# Fitting a nanobody to a charged patch on YqjI

How can a binder cover exposed hydrocarbon without stranding the charges around it? This site on the bacterial transcriptional regulator YqjI poses that problem: leucines and an isoleucine lie among lysines, glutamates and an arginine, across helices, a strand and a loop.

Target sequence: MISKDLIAASSRPLILSLLSKKESYGYEIIKNIQELSDSNIIWKDGMLYPVLKKLCENGLVESEWKTIDGRKRKYYKITALGLEALRTEKSQWKIVNTTLNNIWGCSLCSD

Starting nanobody: QVQLVESGGGLVQPGRSLRLSCAASGYDFGEYAEAWYRQAPGKQRELVASILPDDNTNYADSVKGRFTISRDNGKNTVYLQMNSLKPEDTAVYYCNVVLLDYWGQGTQVTVSS

Computed backbone of the complex, before any changes:
Amino acid sequence: MISKDLIAASSRPLILSLLSKKESYGYEIIKNIQELSDSNIIWKDGMLYPVLKKLCENGLVESEWKTIDGRKRKYYKITALGLEALRTEKSQWKIVNTTLNNIWGCSLCSD
Amino acid sequence: QVQLVESGGGLVQPGRSLRLSCAASGYDFGEYAEAWYRQAPGKQRELVASILPDDNTNYADSVKGRFTISRDNGKNTVYLQMNSLKPEDTAVYYCNVVLLDYWGQGTQVTVSS
Repeated sequence: MISKDLIAASSRPLILSLLSKKESYGYEIIKNIQELSDSNIIWKDGMLYPVLKKLCENGLVESEWKTIDGRKRKYYKITALGLEALRTEKSQWKIVNTTLNNIWGCSLCSD
Repeated sequence: QVQLVESGGGLVQPGRSLRLSCAASGYDFGEYAEAWYRQAPGKQRELVASILPDDNTNYADSVKGRFTISRDNGKNTVYLQMNSLKPEDTAVYYCNVVLLDYWGQGTQVTVSS
């Protein structure tokens, strides 16, 4: 079970990473993160949609209503600016991870 | 070991076309966003086009309508079709796997009379 603060801090890179592979909608994003984390990360709508709103406002993600198989959903797609932001996020997380591994003696540095 | 090898660059006249290729190996091709970047002399490297595993694409405003990114998963190759080339398109073009941060060596494109 991951702390609320770490969930909040990781939400932006997690969302951008998912959207870098495939456009998606809110429920699918929540489901995918839960599955990938073995249910250690469970997002509620109140956490996800404010983050998605900010990503859209900053031009990192675009949204579009689509009807697929008779279901109307708001799909989110990463933009070119969003891909650049994701590169920065990955670099920053790598710095934190490397620093922690240096202190810990590199027991987690490759995982 | 990941390898990205760009080809297809050259010297062309304005208004002409070029097609760049990026041959990829050493990772699960098609599972990551692929991108073309370019860097002109004295300028910062910029994203030109990207293609996601779901085939959604993005383009820089300066190339929209002229450039097309595509991918052939059977050949592990990413393409950039560059039409209506302009002198401002002159740059070294790099292939990149975004999440893995692997880069090719680049291929020069020069658009000049």

Every structure and outcome here reflects how a prediction model sees the interface, and none comes from a laboratory measurement. Numbering runs sequentially along each chain, without an antibody scheme. Each step mutates the baseline, the best nanobody so far, in its binding loops, CDR1 to CDR3.

## CDR2 and CDR3 around target Leu83

Q: Step 1 makes P53R and V98I. Binder Pro53 rests against target Lys21, while Val98 grazes target Leu83 and Arg87. What happens?

A: Predicted binding is far weaker, and the nanobody has no reliable placement. Arginine beside a lysine may cause repulsion, but the two mutations are not tested separately.

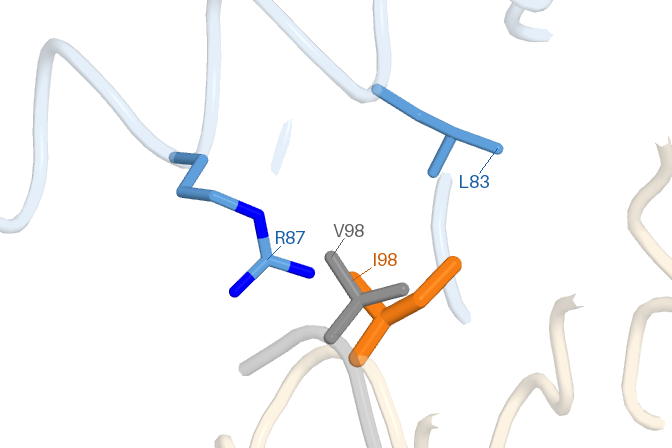
V98I near target Leu83 and Arg87, with the old side chain gray, the new one orange and target residues blue. These views use one predicted model apiece and draw its polar contacts as dashes; the discussion ignores those that don't recur across predictions.

Q: Binder Leu52 nestles against target Ser20, Ile78 and Leu83, and Asn96 hydrogen-bonds to target Arg87. How does step 2, L52K with N96Q, fare?

A: It scores far below the baseline, with no dependable pose. Lysine may bring charge into a partly nonpolar spot, and the longer glutamine may misplace the hydrogen bond.

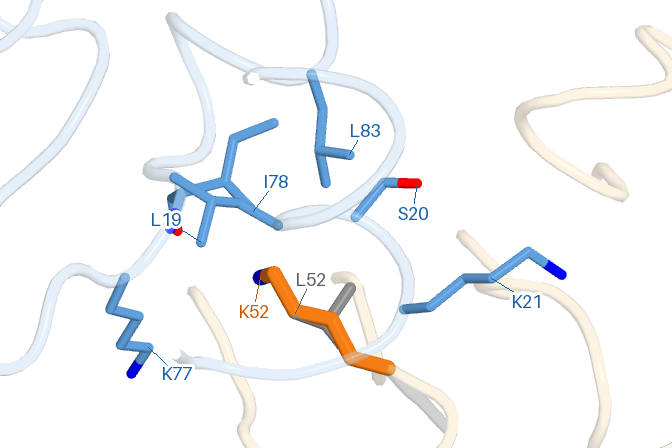
L52K, overlaid on the earlier pose, near target Ser20, Ile78 and Leu83.

Q: Step 3 changes the same leucine with L52H and shortens the lightly engaged valine with V98A. What follows?

A: The variant ranks far worse and cannot be placed with confidence. A polar ring and a smaller side chain could each reduce nonpolar contact around target Leu83.

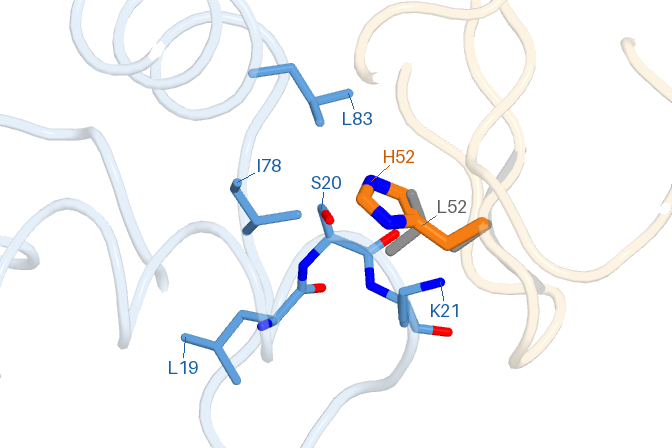
L52H, overlaid on the earlier pose, near target Ser20, Ile78 and Leu83.

Q: Step 4 combines P53I, beside target Lys21, with V98I, near target Leu83, and D55G, at a position with no steady contact. How does it compare?

A: It is predicted to bind more weakly. Its pose is uncertain, so contacts offer no explanation, though losing proline and adding glycine might loosen CDR2.

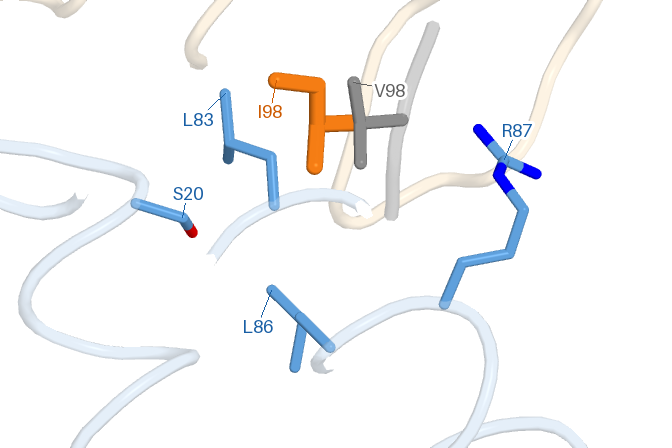
V98I among target Ser20, Leu83, Leu86 and Arg87.

Q: Binder Asp54 touches target Lys22 and hydrogen-bonds to the target backbone at Lys21 and Glu23. Binder Asn56 leans on target Lys77. What do D54E and N56E do in step 5?

A: The ranking is about level, so the baseline stays. The nanobody sits differently, with its Glu54 near the like charge of target Glu84 and its Glu56 just brushing target Ala80. Similar rankings can hide different interfaces.

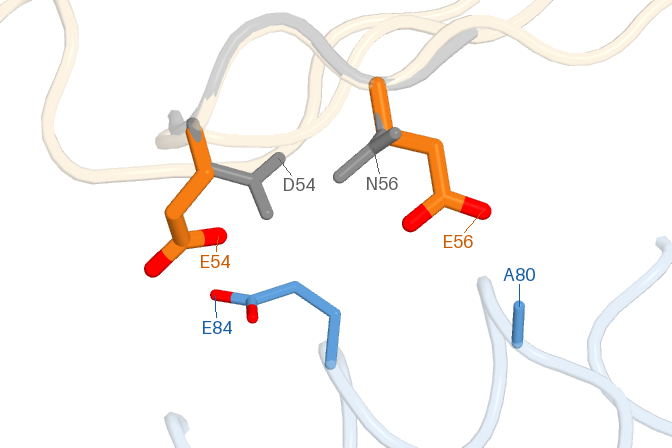
D54E and N56E near target Ala80 and Glu84, with the old binder overlaid on the new pose.

Q: Step 6 pairs L52V, facing target Ser20, Ile78 and Leu83, with L99I. Binder Leu99 contacts target Leu86, and its backbone hydrogen-bonds to target Lys90. What is the result?

A: Predicted binding is essentially unchanged, and neither mutation is kept. Binder Val52 retains only the packing against target Ser20, while Ile99 preserves both of its contacts. These conservative hydrocarbon swaps appear tolerable.

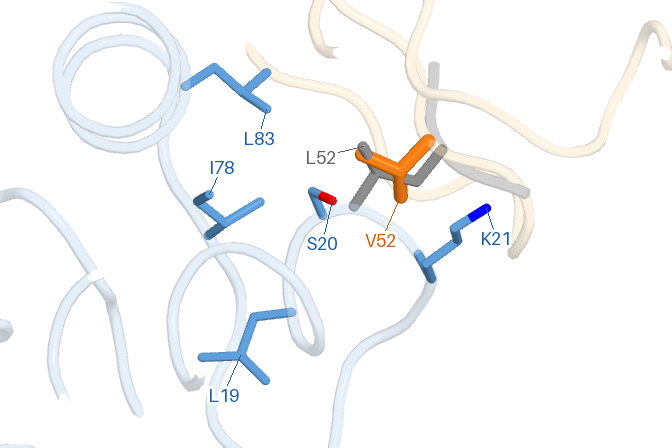
L52V beside target Ser20, Ile78 and Leu83.

Q: Step 7 makes L52Y and D54Y along the target stretch from Ser20 to Glu23, plus D101N, where the aspartate forms a salt bridge with target Arg87. Where does it rank?

A: It ranks far worse, without a trustworthy pose. Losing the charge pair or crowding the target loop could be responsible, but no single mutation can be blamed.

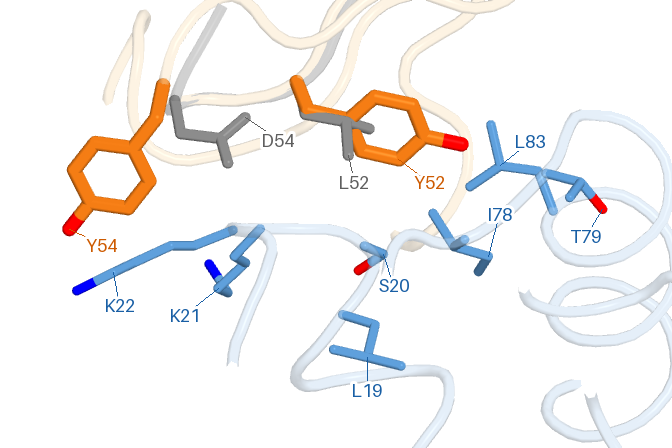
L52Y and D54Y, overlaid on the earlier pose, near target Ser20, Lys21, Lys22 and Ile78.

Q: In step 8, L52F replaces the leucine lying against target Ile78 and Leu83, and L100I replaces one that scarcely reaches target Lys90. What is the effect?

A: The pair is predicted to diminish binding sharply, and no clear pose emerges. A rigid ring may fit poorly within this version of CDR2, although L100I could also contribute.

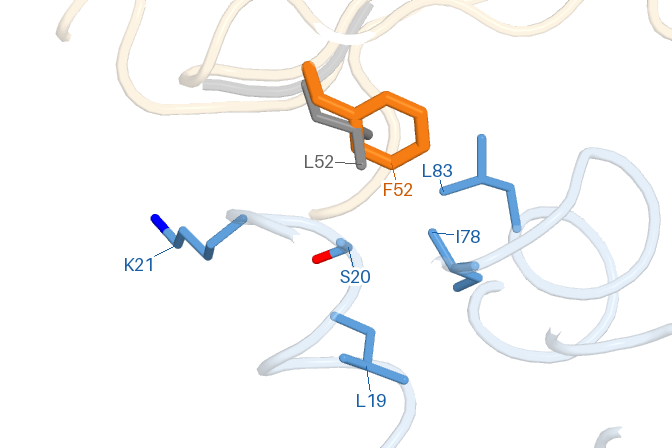
L52F beside target Ser20, Ile78 and Leu83.

Q: Step 9 joins L52Y, at the same spot, to N58W and L99D. Binder Asn58 hydrogen-bonds to the backbone of target Ile78 and touches target Thr79 and Ala80; binder Leu99 meets target Leu86 and Lys90. How does this fare?

A: It scores far below the baseline, and its placement is unresolved. Bulky tryptophan may disrupt a polar contact, and aspartate seems a poor partner for leucine.

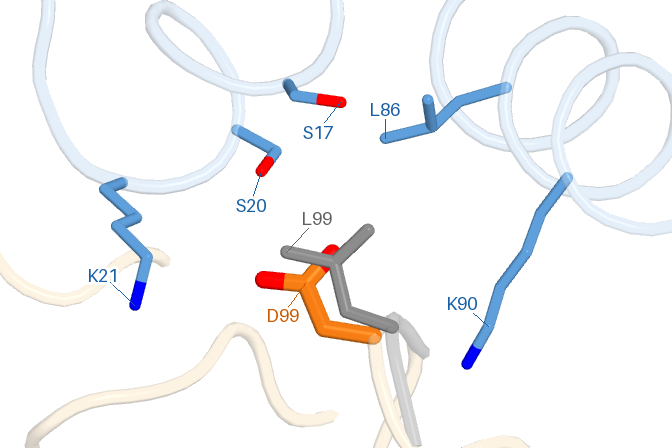
L99D, overlaid on the earlier pose, near target Ser17, Lys21, Leu86 and Lys90.

## CDR1 and CDR2 around target Lys21

Q: Step 10 makes G30D, L52Y and P53I. Binder Gly30 has no steady partner, Leu52 covers target Ser20, Ile78 and Leu83, and Pro53 meets target Lys21. What happens?

A: Predicted binding is stronger, and all three mutations enter the baseline. Binder Tyr52 spans target Ser20, Lys21, Lys22 and Ile78. Binder Ile53 lies against both lysines and takes over from Asp54 the backbone-to-backbone hydrogen bond with target Lys21. Binder Asp30 makes no steady contact.

Elsewhere, binder Asn56 gains a hydrogen bond to target Glu23, Leu99 reaches target Ser17 and Lys21, and Tyr37 loses hold of target Glu84. L52Y and P53I have each appeared in losing combinations, so context matters. Perhaps replacing proline, which has no backbone NH, lets the loop bond differently and accommodate the ring.

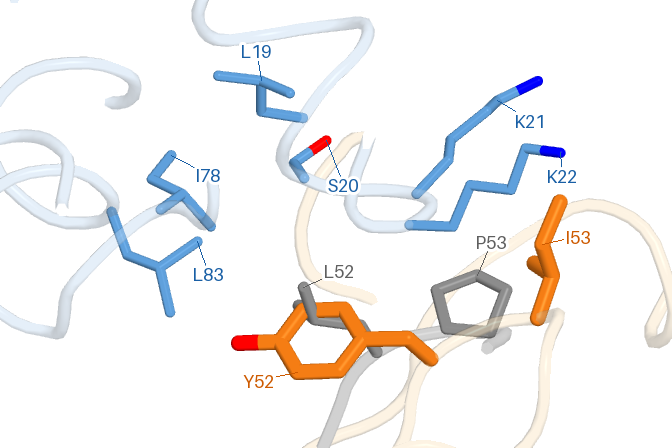
L52Y and P53I against target Ser20, Lys21, Lys22 and Ile78.

Q: The backbone of binder Glu31 hydrogen-bonds to target Lys21, whereas binder Asp55 has no lasting contact. What do E31D and D55G do in step 11?

A: The variant is predicted to bind much more weakly and finds no convincing pose. Contacts do not explain this, since aspartate could make the same backbone bond. As in step 4, glycine may make CDR2 too flexible.

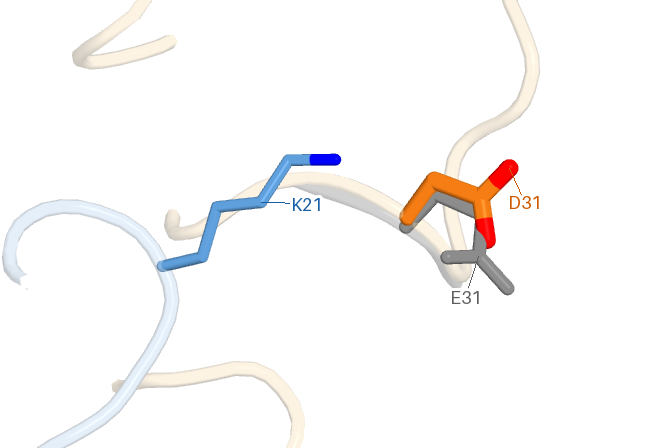
E31D beside target Lys21.

Q: Step 12 makes Y32L and I53V. Both original residues press on target Lys21, and the isoleucine also bonds to its backbone and touches target Lys22. What follows?

A: The design ranks far worse, with no reliable arrangement to inspect. The smaller side chains may cover less of the lysines' hydrocarbon stems.

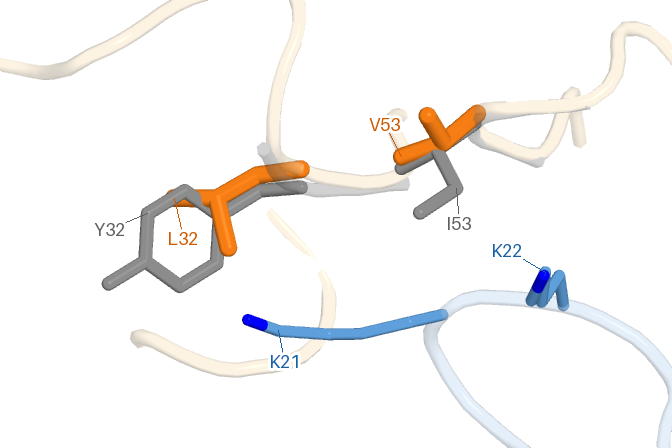
I53V and Y32L, overlaid on the earlier pose, near target Lys21 and Lys22.

## The loops across both target helices

Q: Binder Asp28 has no steady target contact, and Val98 now sits against target Leu83. How does step 13, D28N with V98I, compare?

A: It is predicted to boost binding greatly, and both mutations join the baseline. Binder Ile98 still meets target Leu83, and Asn28 remains without a partner. An extra carbon may improve the fit, but the contacts hardly explain so large a gain, and removing a charge may matter too. V98I also features in the losses of steps 1 and 4, with a different CDR2.

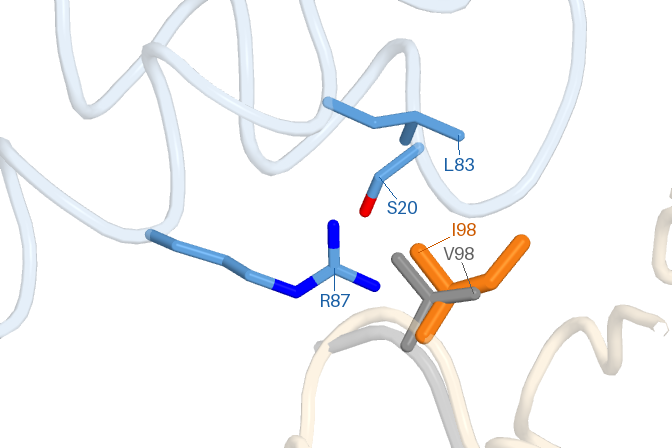
V98I near target Ser20, Leu83 and Arg87.

Q: Step 14 makes Y52I, D54S and L100K. Binder Tyr52 covers target Ser20 to Lys22 and Ile78. Binder Asp54 touches target Lys22 near the like-charged Glu23, and binder Leu100 skims target Lys90. What is the result?

A: Predicted binding is far weaker, and the pose is unclear. Any relief of repulsion between the acids may be outweighed by losing the ring or bringing two lysines together.

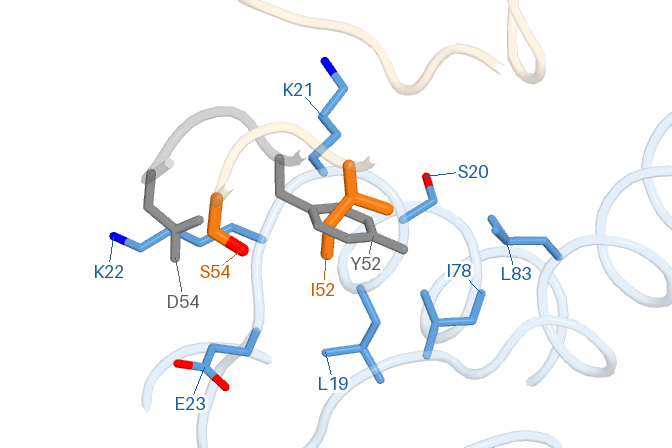
Y52I and D54S near target Ser20, Lys21, Lys22, Glu23 and Ile78.

Q: Step 15 combines Y32W, Y52D and L99G. All three original residues contact target Lys21, and the leucine also engages target Ser17 and Lys90. Where does it land?

A: It scores far below the baseline and lacks a credible pose. Aspartate and glycine probably strip away packing surface, leaving the tryptophan's own effect unknown.

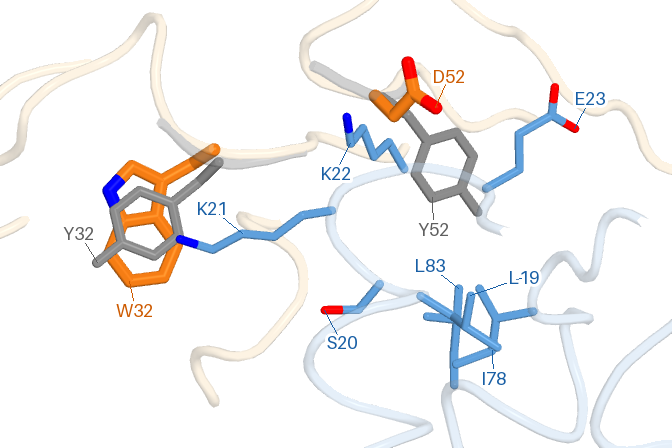
Y52D and Y32W, overlaid on the earlier pose, near target Ser20, Lys21, Lys22 and Ile78.

Q: Step 16 returns to the binder tyrosine and isoleucine against target Lys21, with Y32L and I53T. What happens?

A: The variant is predicted to bind far more weakly. Binder Leu32 hardly reaches target Lys21. Binder Thr53 keeps its packing and backbone bond there and adds another hydrogen bond, but no longer lies against target Lys22. The added bond apparently cannot repay the lost packing, although Y32L, shared with step 12, is never tested alone.

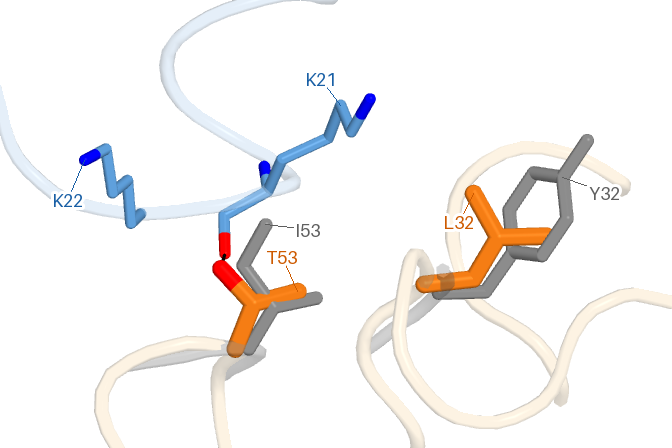
I53T and Y32L beside target Lys21 and Lys22.

Q: Binder Asn58 now hydrogen-bonds to target Lys77, Ile98 meets target Leu83, and Leu99 engages target Ser17, Lys21 and Lys90. How do N58D, I98L and L99I fare in step 17?

A: They rank far worse, and the complex is too uncertain to interpret. Aspartate might be expected to suit a lysine, and L99I is tolerated in step 6, but changing the branching of two neighbors may spoil the fit of CDR3.

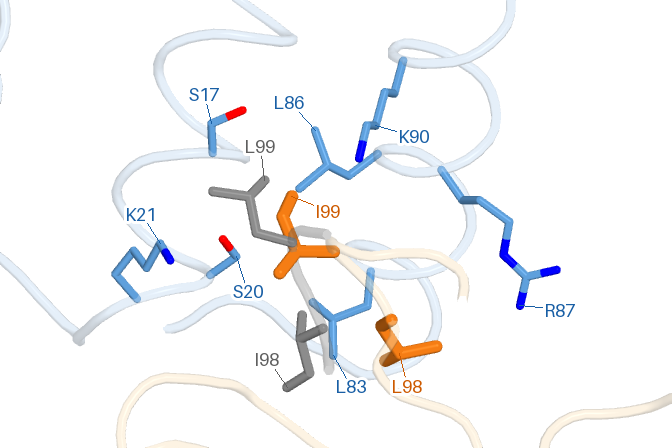
L99I and I98L near target Ser17, Lys21, Leu83 and Lys90.

## The whole interface

The best design comes from step 13 and carries D28N, G30D, L52Y, P53I and V98I. It ranks far better than the start, and its predicted interface is moderately confident.

Final nanobody: QVQLVESGGGLVQPGRSLRLSCAASGYNFDEYAEAWYRQAPGKQRELVASIYIDDNTNYADSVKGRFTISRDNGKNTVYLQMNSLKPEDTAVYYCNVILLDYWGQGTQVTVSS

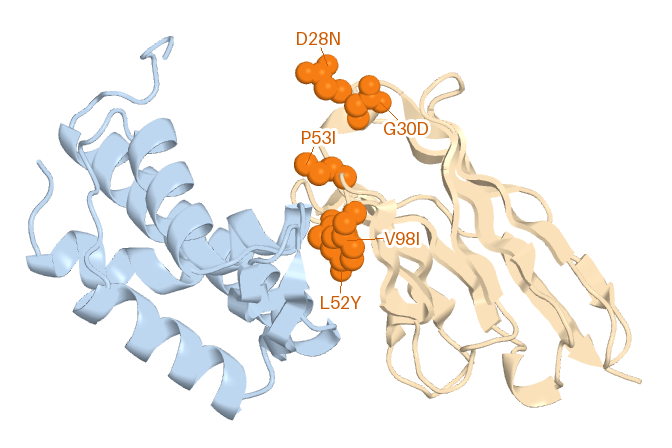
The final complex, with the target pale blue, the binder pale orange and side chains that differ from the start as orange spheres.

The predictions favor broad packing around target Lys21 and Lys22, whose long stems offer nonpolar surface despite their charged tips. Binder Tyr32 and Tyr52 supply rings, and Ile53 adds hydrocarbon and a backbone hydrogen bond. In CDR3 they favor aliphatic side chains, with Ile98 against target Leu83 and Leu99 against target Ser17 and Lys21.

Polar partners complete the modelled interface. Target Arg87 receives a salt bridge from binder Asp101, hydrogen bonds from binder Tyr37 and Asn96, and packing from binder Trp103. The binder's Asn56 and Asn58 bond to target Glu23 and Lys77, respectively. In the framework, Arg45 pairs with target Glu84 and Leu47 covers target Ala80.

The predictions disfavor combinations that shrink the side chains around target Lys21 once they are established, put charge at binder position 52 or 99, introduce glycine at 55 or 99, or alter the polar partners of target Arg87. Because every step changes several residues, these preferences apply to combinations, and a mutation from a losing design may still suit different neighbors.